# Antibody variants against a SpoVT-AbrB domain-containing protein

The target was a SpoVT-AbrB domain-containing protein from [Clostridium] leptum.

Target sequence: MKATLMVNVSLRFFDGRGRFVLPKILRDKMNLRVGDTVTIIDEGLPDYRLLSVVAGISEDDRKINISTISDLGLIQIAPEAFEVIKRNDTLDREVLYDGFGKNKCKKIILRATGCYLDI

Starting antibody Fv, numbered sequentially along each chain: VH: QVQLVQSGAEVKKPGESLKISCKGSGYTFTDYIVGWVRQKPGKGLEWVGIIDPDEGETRYSPSFQGLVTFSADKSSSTAYLQWSSLQASDTAIYYCARVRNEVFTQIFEVWGQGTTVTVSS VL: QSVLTQPPSASGTPGQRVTISCSGGSSNSGFFYVNWYQQLPATAPKLLIYNNNKRPSGVSDRFSGSKSGTSASLAISGLQSVDEADYFCAAKDIFKLVTLFGGGTKLTVL

The predicted pose of the binder on its target:
Amino acid sequence: MKATLMVNVSLRFFDGRGRFVLPKILRDKMNLRVGDTVTIIDEGLPDYRLLSVVAGISEDDRKINISTISDLGLIQIAPEAFEVIKRNDTLDREVLYDGFGKNKCKKIILRATGCYLDI
Amino acid sequence: QVQLVQSGAEVKKPGESLKISCKGSGYTFTDYIVGWVRQKPGKGLEWVGIIDPDEGETRYSPSFQGLVTFSADKSSSTAYLQWSSLQASDTAIYYCARVRNEVFTQIFEVWGQGTTVTVSS
Amino acid sequence: QSVLTQPPSASGTPGQRVTISCSGGSSNSGFFYVNWYQQLPATAPKLLIYNNNKRPSGVSDRFSGSKSGTSASLAISGLQSVDEADYFCAAKDIFKLVTLFGGGTKLTVL
Repeated sequence: MKATLMVNVSLRFFDGRGRFVLPKILRDKMNLRVGDTVTIIDEGLPDYRLLSVVAGISEDDRKINISTISDLGLIQIAPEAFEVIKRNDTLDREVLYDGFGKNKCKKIILRATGCYLDI
Repeated sequence: QVQLVQSGAEVKKPGESLKISCKGSGYTFTDYIVGWVRQKPGKGLEWVGIIDPDEGETRYSPSFQGLVTFSADKSSSTAYLQWSSLQASDTAIYYCARVRNEVFTQIFEVWGQGTTVTVSS
Repeated sequence: QSVLTQPPSASGTPGQRVTISCSGGSSNSGFFYVNWYQQLPATAPKLLIYNNNKRPSGVSDRFSGSKSGTSASLAISGLQSVDEADYFCAAKDIFKLVTLFGGGTKLTVL
């Protein structure tokens, strides 16, 4: 695993209600505060195994939903997508991002554990 | 309108130093990354690297690591590419571009007109 | 090192549809999105397609892009003489954190 692709591989997971803690280091890099919006995007692998989180509102046609950031740093995936994630037992996620220009990070990746990135 | 304007053509001898410029206008310069691309005569495009003008962070192609230096001046909205000792093989057109860098992609959104650098004895 | 392979040339007649391929090689190359750049003679490159299939504002809908597996394609419909240019694909190698450009395809309009 090349360290330059991932600044911090935190093992995070969707809870039983489809919420995910966005790490504070990443919220700071993304310039996100409590109550700000993010857009959750399906990056096209089966069963939502590869997701991205984009700061703000995105008009991408692969959009799953828009979420606000709670006071605990939680974001919410739409219930329909979460049912697929739960059914396939892919709650655990590796958080990936490019560390270049840390104040300009607008998108991070939530990759299901063990998933290949290459398509 | 978003625009990048590059400094004029340069004719140099091997061993000379050179610093070329790329001035951005029509946008907040420090909100975007500047990328550099080389094109040798009759050849394709080569990624030289990127600079974040807000923080000064740089990433160089392995082929250019140690051979060129990027810098940026926030107050003049200008990025620079420089060589301490030019070689004949540096003869090329050098483009700057406004770049969006993400995990999966690096998009060269708007390009400067290019600076022709000729290095000959 | 990973490479993006393009045919060195392509041709068509006005009104035809032409495609230009771009191949990343193996399935483990780390190329996820492909961008396309047009370089008209003696000019700077211009962004034509980004993230496989998206057009920036001001680019004709005659240009479209697609990607399937390790192969991407640029399509030009209703070919016009002004489309005569070099076309470059590009992708980020997410393991080495560099951008690679394909070798370019010279499109001739006959």

All structures and binding effects here were computed, and only experiments could confirm them.

## The face around target L5 and D98

The first mutant carried light-chain L97→K, replacing a leucine that rested against target L5. It made for a worse predicted binder than the starting design, which served as the baseline. No reliable pose emerged, but a charged side chain probably suited this hydrophobic contact poorly.

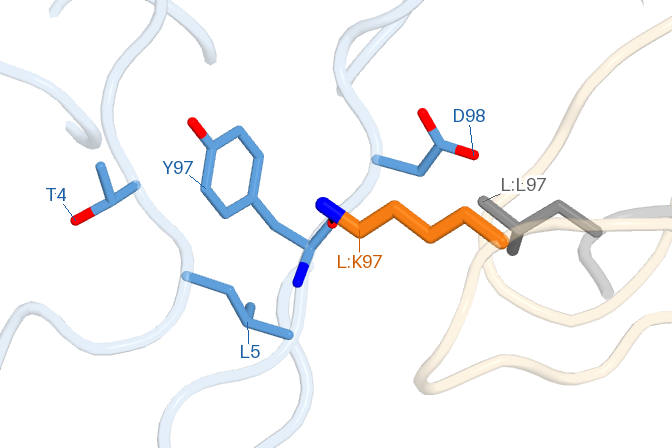
Light-chain L97→K near target T4, L5, Y97 and D98, with the old side chain gray, the new one orange and target residues blue. Each close-up shows one of several predicted models, with close polar atoms joined by dashes; only those that persist from model to model count as bonds in the text.

Heavy-chain R59→V replaced an arginine that formed a salt bridge with target D98 and lay against target F100. The swap strongly disfavored predicted binding. The mutant could not be placed with confidence; valine presumably lacked both the charge and the reach for those contacts.

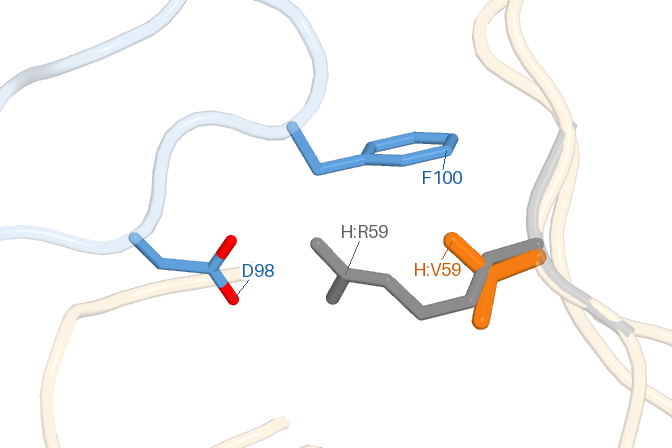
Heavy-chain R59→V, overlaid on the baseline pose, near target D98 and F100.

## The light-chain edge and neighboring loops

Light-chain F32→Y came with light-chain F95→L. F32 touched target L50 and I119, while F95 had no lasting contact. This mutant was predicted to bind more favorably, and both swaps entered the baseline. Y32 hydrogen-bonded to target R111 and light-chain N28 met target Y116, although heavy-chain F104 lost target L117. L95 made no steady contact. The added hydroxyl may have helped, but neither swap was tested alone.

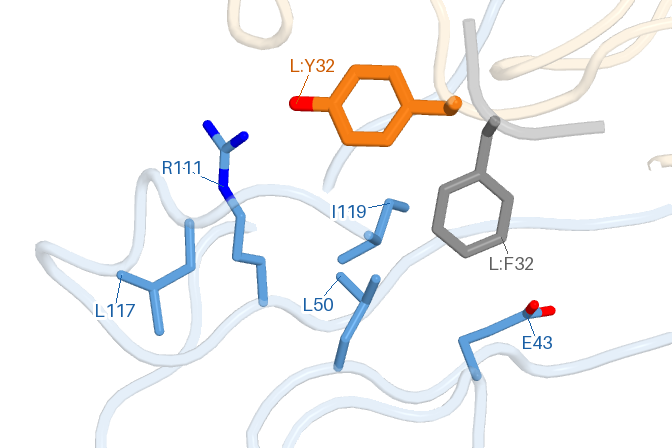
Light-chain F32→Y near target E43, L50, R111, L117 and I119.

The next mutant combined heavy-chain Q106→E, at a position without steady contact, and light-chain Y32→F, removing the hydroxyl bonded to target R111. The pair was predicted to harm binding. F32 settled against target L50 and L117, light-chain N28 lost target Y116, and E106 found no partner. Either the missing hydroxyl or the added charge could have been responsible.

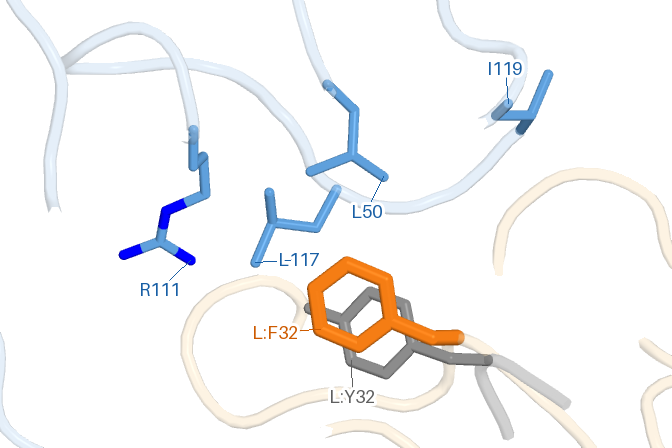
Light-chain Y32→F near target L50, R111, L117 and I119.

Heavy-chain D31→G and D54→E changed aspartates that only grazed target K104. Predicted affinity stayed about the same, and the baseline was kept. Neither replacement made steady contact, while light-chain S27 gained one with target L117. Those glancing contacts apparently contributed little.

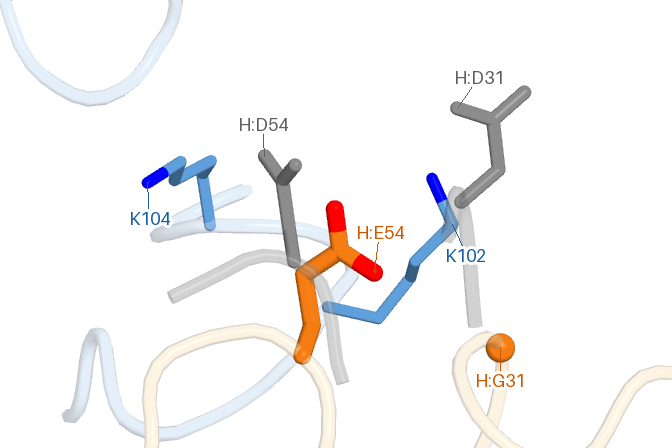
Heavy-chain D31→G and D54→E near target K102 and K104.

## The target strand from L96 to D98

Light-chain K92→Y replaced a lysine salt-bridged to target D98. The modelled mutant held the target far less firmly. Tyrosine still hydrogen-bonded to D98, but heavy-chain N101 lost its own bond there, and heavy-chain E55 and V103 lost target K102 and L96, respectively. A bulky neutral ring seemed a poor substitute for the positive charge.

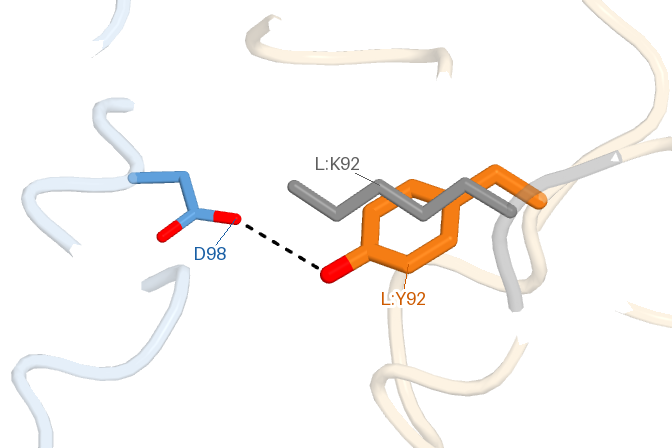
Light-chain K92→Y beside target D98.

Heavy-chain V103→L enlarged a residue nestled against target L96, Y97 and I109. This made for a worse predicted binder. Leucine kept those neighbors and added target D98, which light-chain L97 now also touched. Crowding around that charged residue might explain why extra contact did not help.

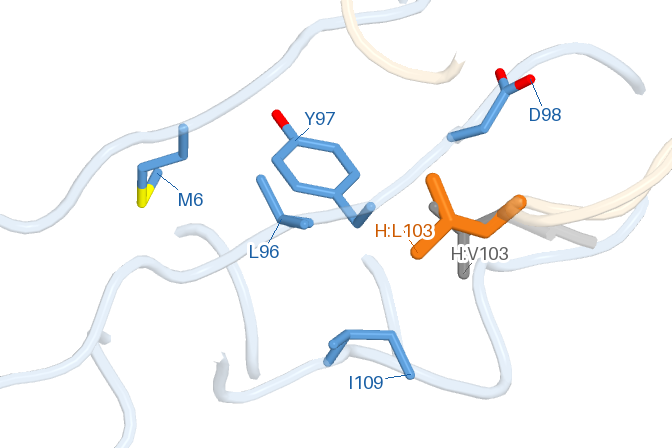
Heavy-chain V103→L among target M6, L96, Y97, D98 and I109.

## The first light-chain loop and the acidic heavy-chain loop

Light-chain G30→Y added a ring where glycine had made no steady contact. The swap favored predicted binding and joined the baseline. Y30 did not engage the target either. Heavy-chain D54 gained target K102, while light-chain N28 lost target Y116 and light-chain Y32 lost its bond to target R111, which was evidently dispensable. The contacts did not readily explain the gain; replacing flexible glycine may have reshaped the loop.

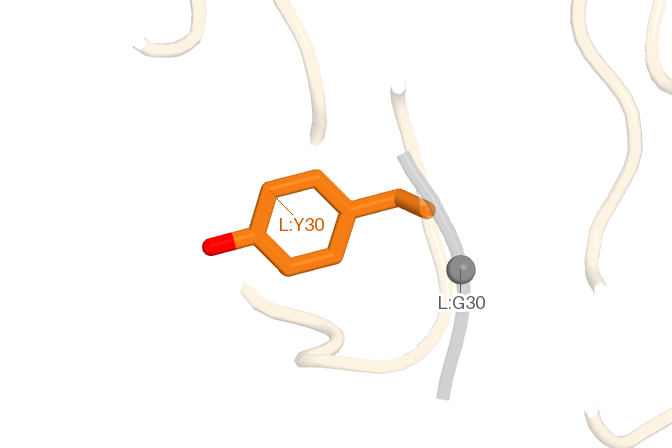
Light-chain G30→Y, with no target residue close enough to be drawn.

Heavy-chain R59→K was paired with light-chain Y32→F. R59 contacted target D98 and F100, and Y32 now leaned on target L117. The mutant was computed to bind far less favorably than the baseline and had no dependable pose. Lysine kept the charge but lacked arginine's flat guanidinium group, which may have mattered, though the light-chain swap could also have contributed.

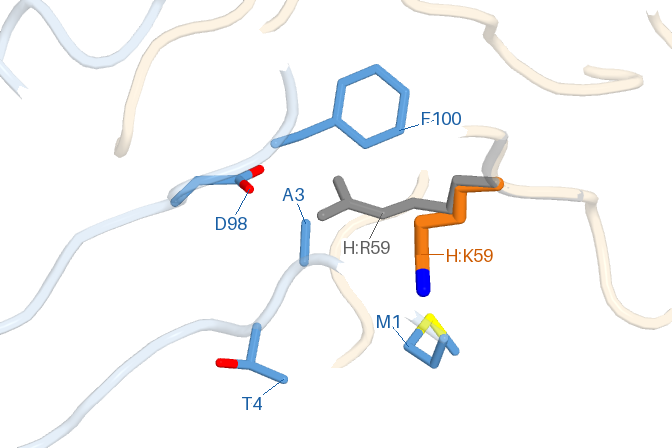
Heavy-chain R59→K, overlaid on the baseline pose, near target M1, A3, T4, D98 and F100.

Heavy-chain E55→D and light-chain K92→H altered residues salt-bridged to target K102 and D98, respectively. Together they were very harmful to predicted binding, and the pose was uncertain. Aspartate is shorter than glutamate and histidine is mostly neutral, so either bridge could have suffered.

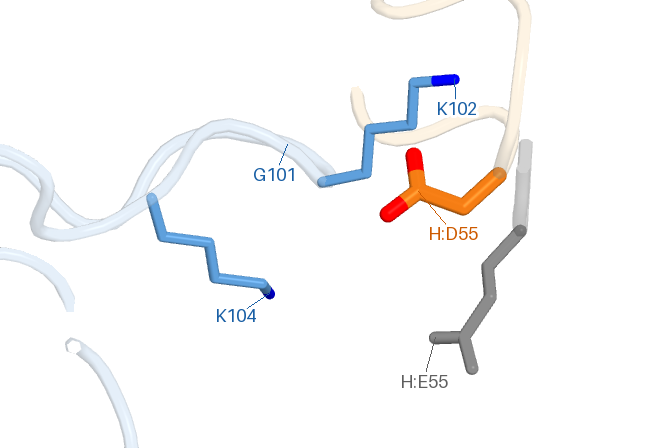
Heavy-chain E55→D near target G101, K102 and K104.

Heavy-chain I50→M accompanied light-chain Y33→E. I50 lay against target F100, and Y33 hydrogen-bonded to target E43, R62 and K107. Predicted affinity fell sharply. M50 still touched F100, but E33 lost steady contact and the pose shifted. Heavy-chain E55 left target K102, while light-chain L97 met target V7 and D98. Losing tyrosine's polar network was a plausible cause, though the swaps were not separated.

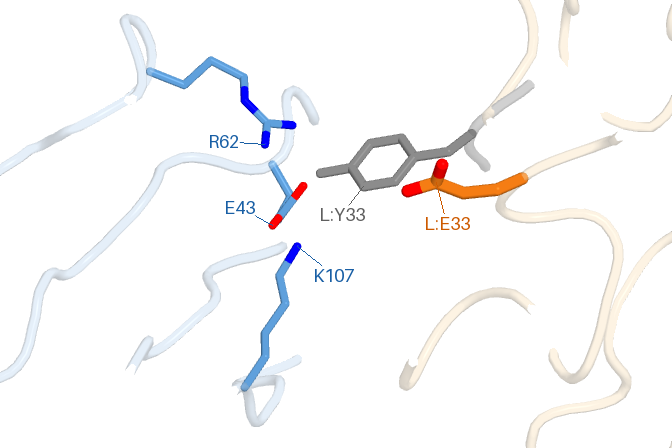
Light-chain Y33→E near target E43, R62 and K107.

Heavy-chain E55→D returned with light-chain Y32→A, shortening the partners of target K102 and L117, respectively. The modelled antibody held the target much less firmly. In a shifted pose, D55 bridged to target K2 and K104, and A32 had no steady partner. Heavy-chain D52 and E57 lost hydrogen bonds to the target backbone, and heavy-chain D54 lost target K102. The new salt bridges apparently could not compensate, but neither swap could be singled out.

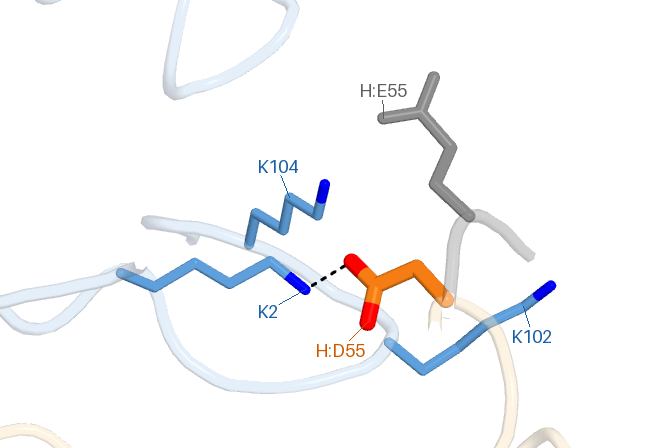
Heavy-chain E55→D near target K2, K102 and K104.

## The third loops of both chains

Heavy-chain F104→I was combined with light-chain L97→I. F104 covered target E43, L50 and I109, and L97 now touched target T4. The pair made for a far worse predicted binder. I97 kept T4, but I104 retained only I109. Polar contacts rearranged, with heavy-chain T30 and D52 losing bonds to target K104 while others formed elsewhere. The ring's lost coverage may have mattered, as might the altered branching at light-chain 97.

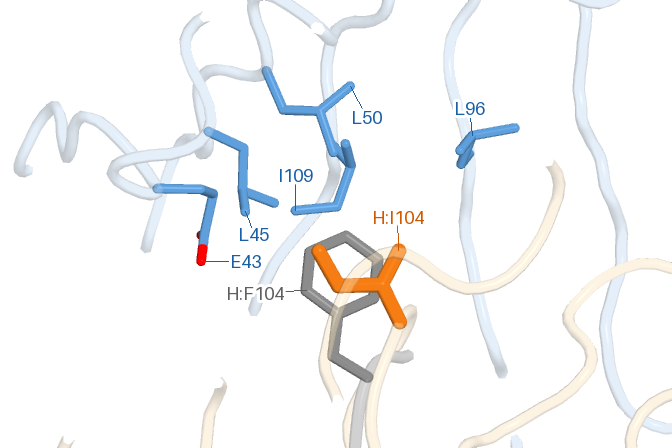
Heavy-chain F104→I near target E43, L45, L50, L96 and I109.

Light-chain L97→S put a small polar residue in place of the leucine against target T4. It strongly disfavored predicted binding, and no convincing pose was found. Serine probably offered too little nonpolar surface.

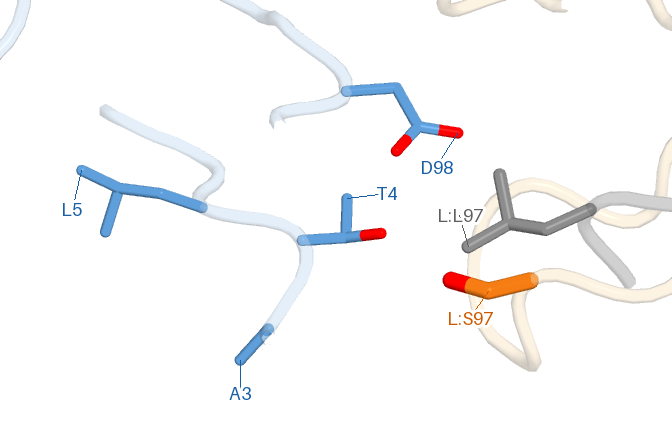
Light-chain L97→S near target A3, T4, L5 and D98.

Light-chain L97→H tried a polar ring at the same contact with target T4. This mutant was predicted to bind much less favorably than the baseline, again without a trustworthy pose. Alongside lysine and serine, histidine suggested that size alone could not replace leucine's hydrophobic character.

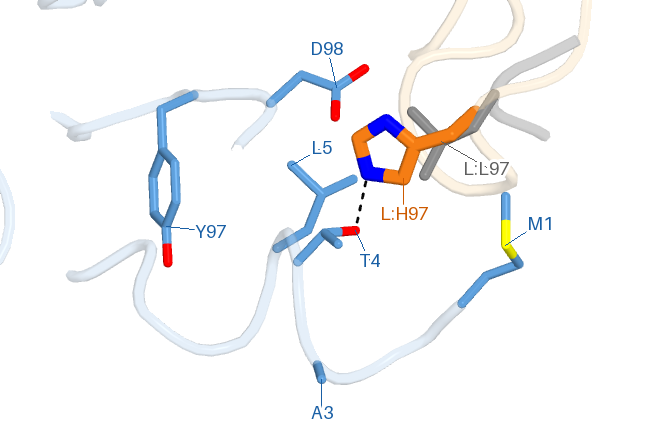
Light-chain L97→H near target M1, A3, T4, L5, Y97 and D98.

Heavy-chain N101→K came with light-chain Y33→K. N101 hydrogen-bonded to target D98, and Y33 to target E43, R62 and K107. The combination was very harmful to predicted binding. The pose shifted: K101 touched target D98 and F100 and bonded to the D98 backbone, K33 merely brushed E43, and heavy-chain D54 lost target K102. A site with mixed charges may suit neutral tyrosine better than lysine or glutamate, although neither replacement was tested alone.

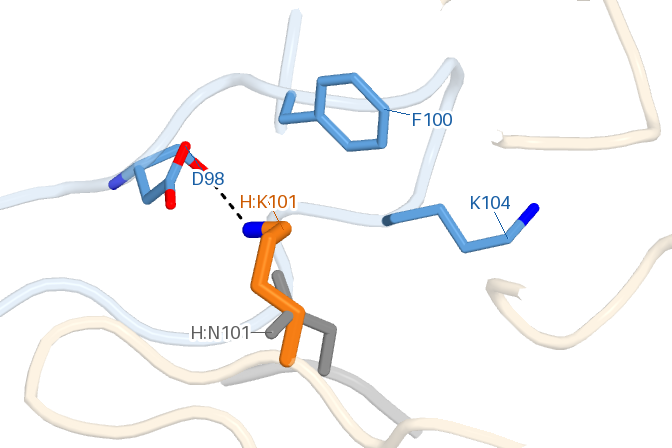
Heavy-chain N101→K near target D98, F100 and K104.

## The whole interface

The best design carried light-chain G30→Y, F32→Y and F95→L. It was predicted to bind far better than the start, with moderate confidence in its interface.

Final sequence: VH: QVQLVQSGAEVKKPGESLKISCKGSGYTFTDYIVGWVRQKPGKGLEWVGIIDPDEGETRYSPSFQGLVTFSADKSSSTAYLQWSSLQASDTAIYYCARVRNEVFTQIFEVWGQGTTVTVSS VL: QSVLTQPPSASGTPGQRVTISCSGGSSNSYFYYVNWYQQLPATAPKLLIYNNNKRPSGVSDRFSGSKSGTSASLAISGLQSVDEADYFCAAKDILKLVTLFGGGTKLTVL

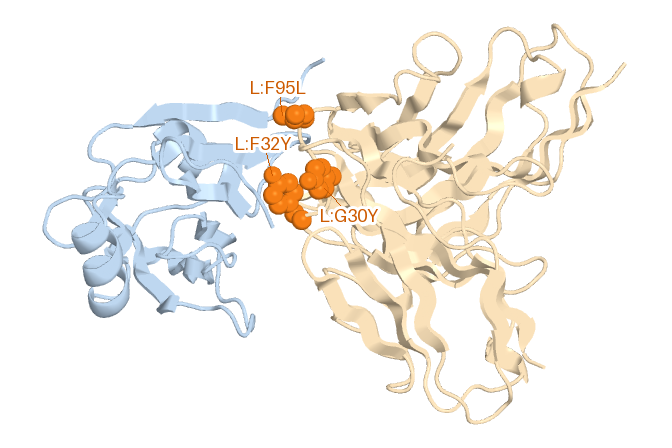
The final complex, with the target pale blue, the antibody pale orange and changed side chains shown as orange spheres.

The predictions favored surrounding target D98 with positive heavy-chain R59 and light-chain K92, alongside neutral heavy-chain N101. Heavy-chain I33, I50 and R59 covered target F100, while acidic heavy-chain D52, D54 and E55 met target K102 and K104.

They also favored a compact valine at heavy-chain 103 and leucine at light-chain 97. Mutants with paired swaps supported, less directly, an aromatic ring at heavy-chain 104, tyrosines at light-chain 32 and 33, and glutamate's length at heavy-chain 55. Tyrosine at light-chain 30 helped without steady target contact.

The changes to avoid, by these predictions, were removing positive charge beside target D98, enlarging heavy-chain V103 and putting polar side chains at light-chain 97.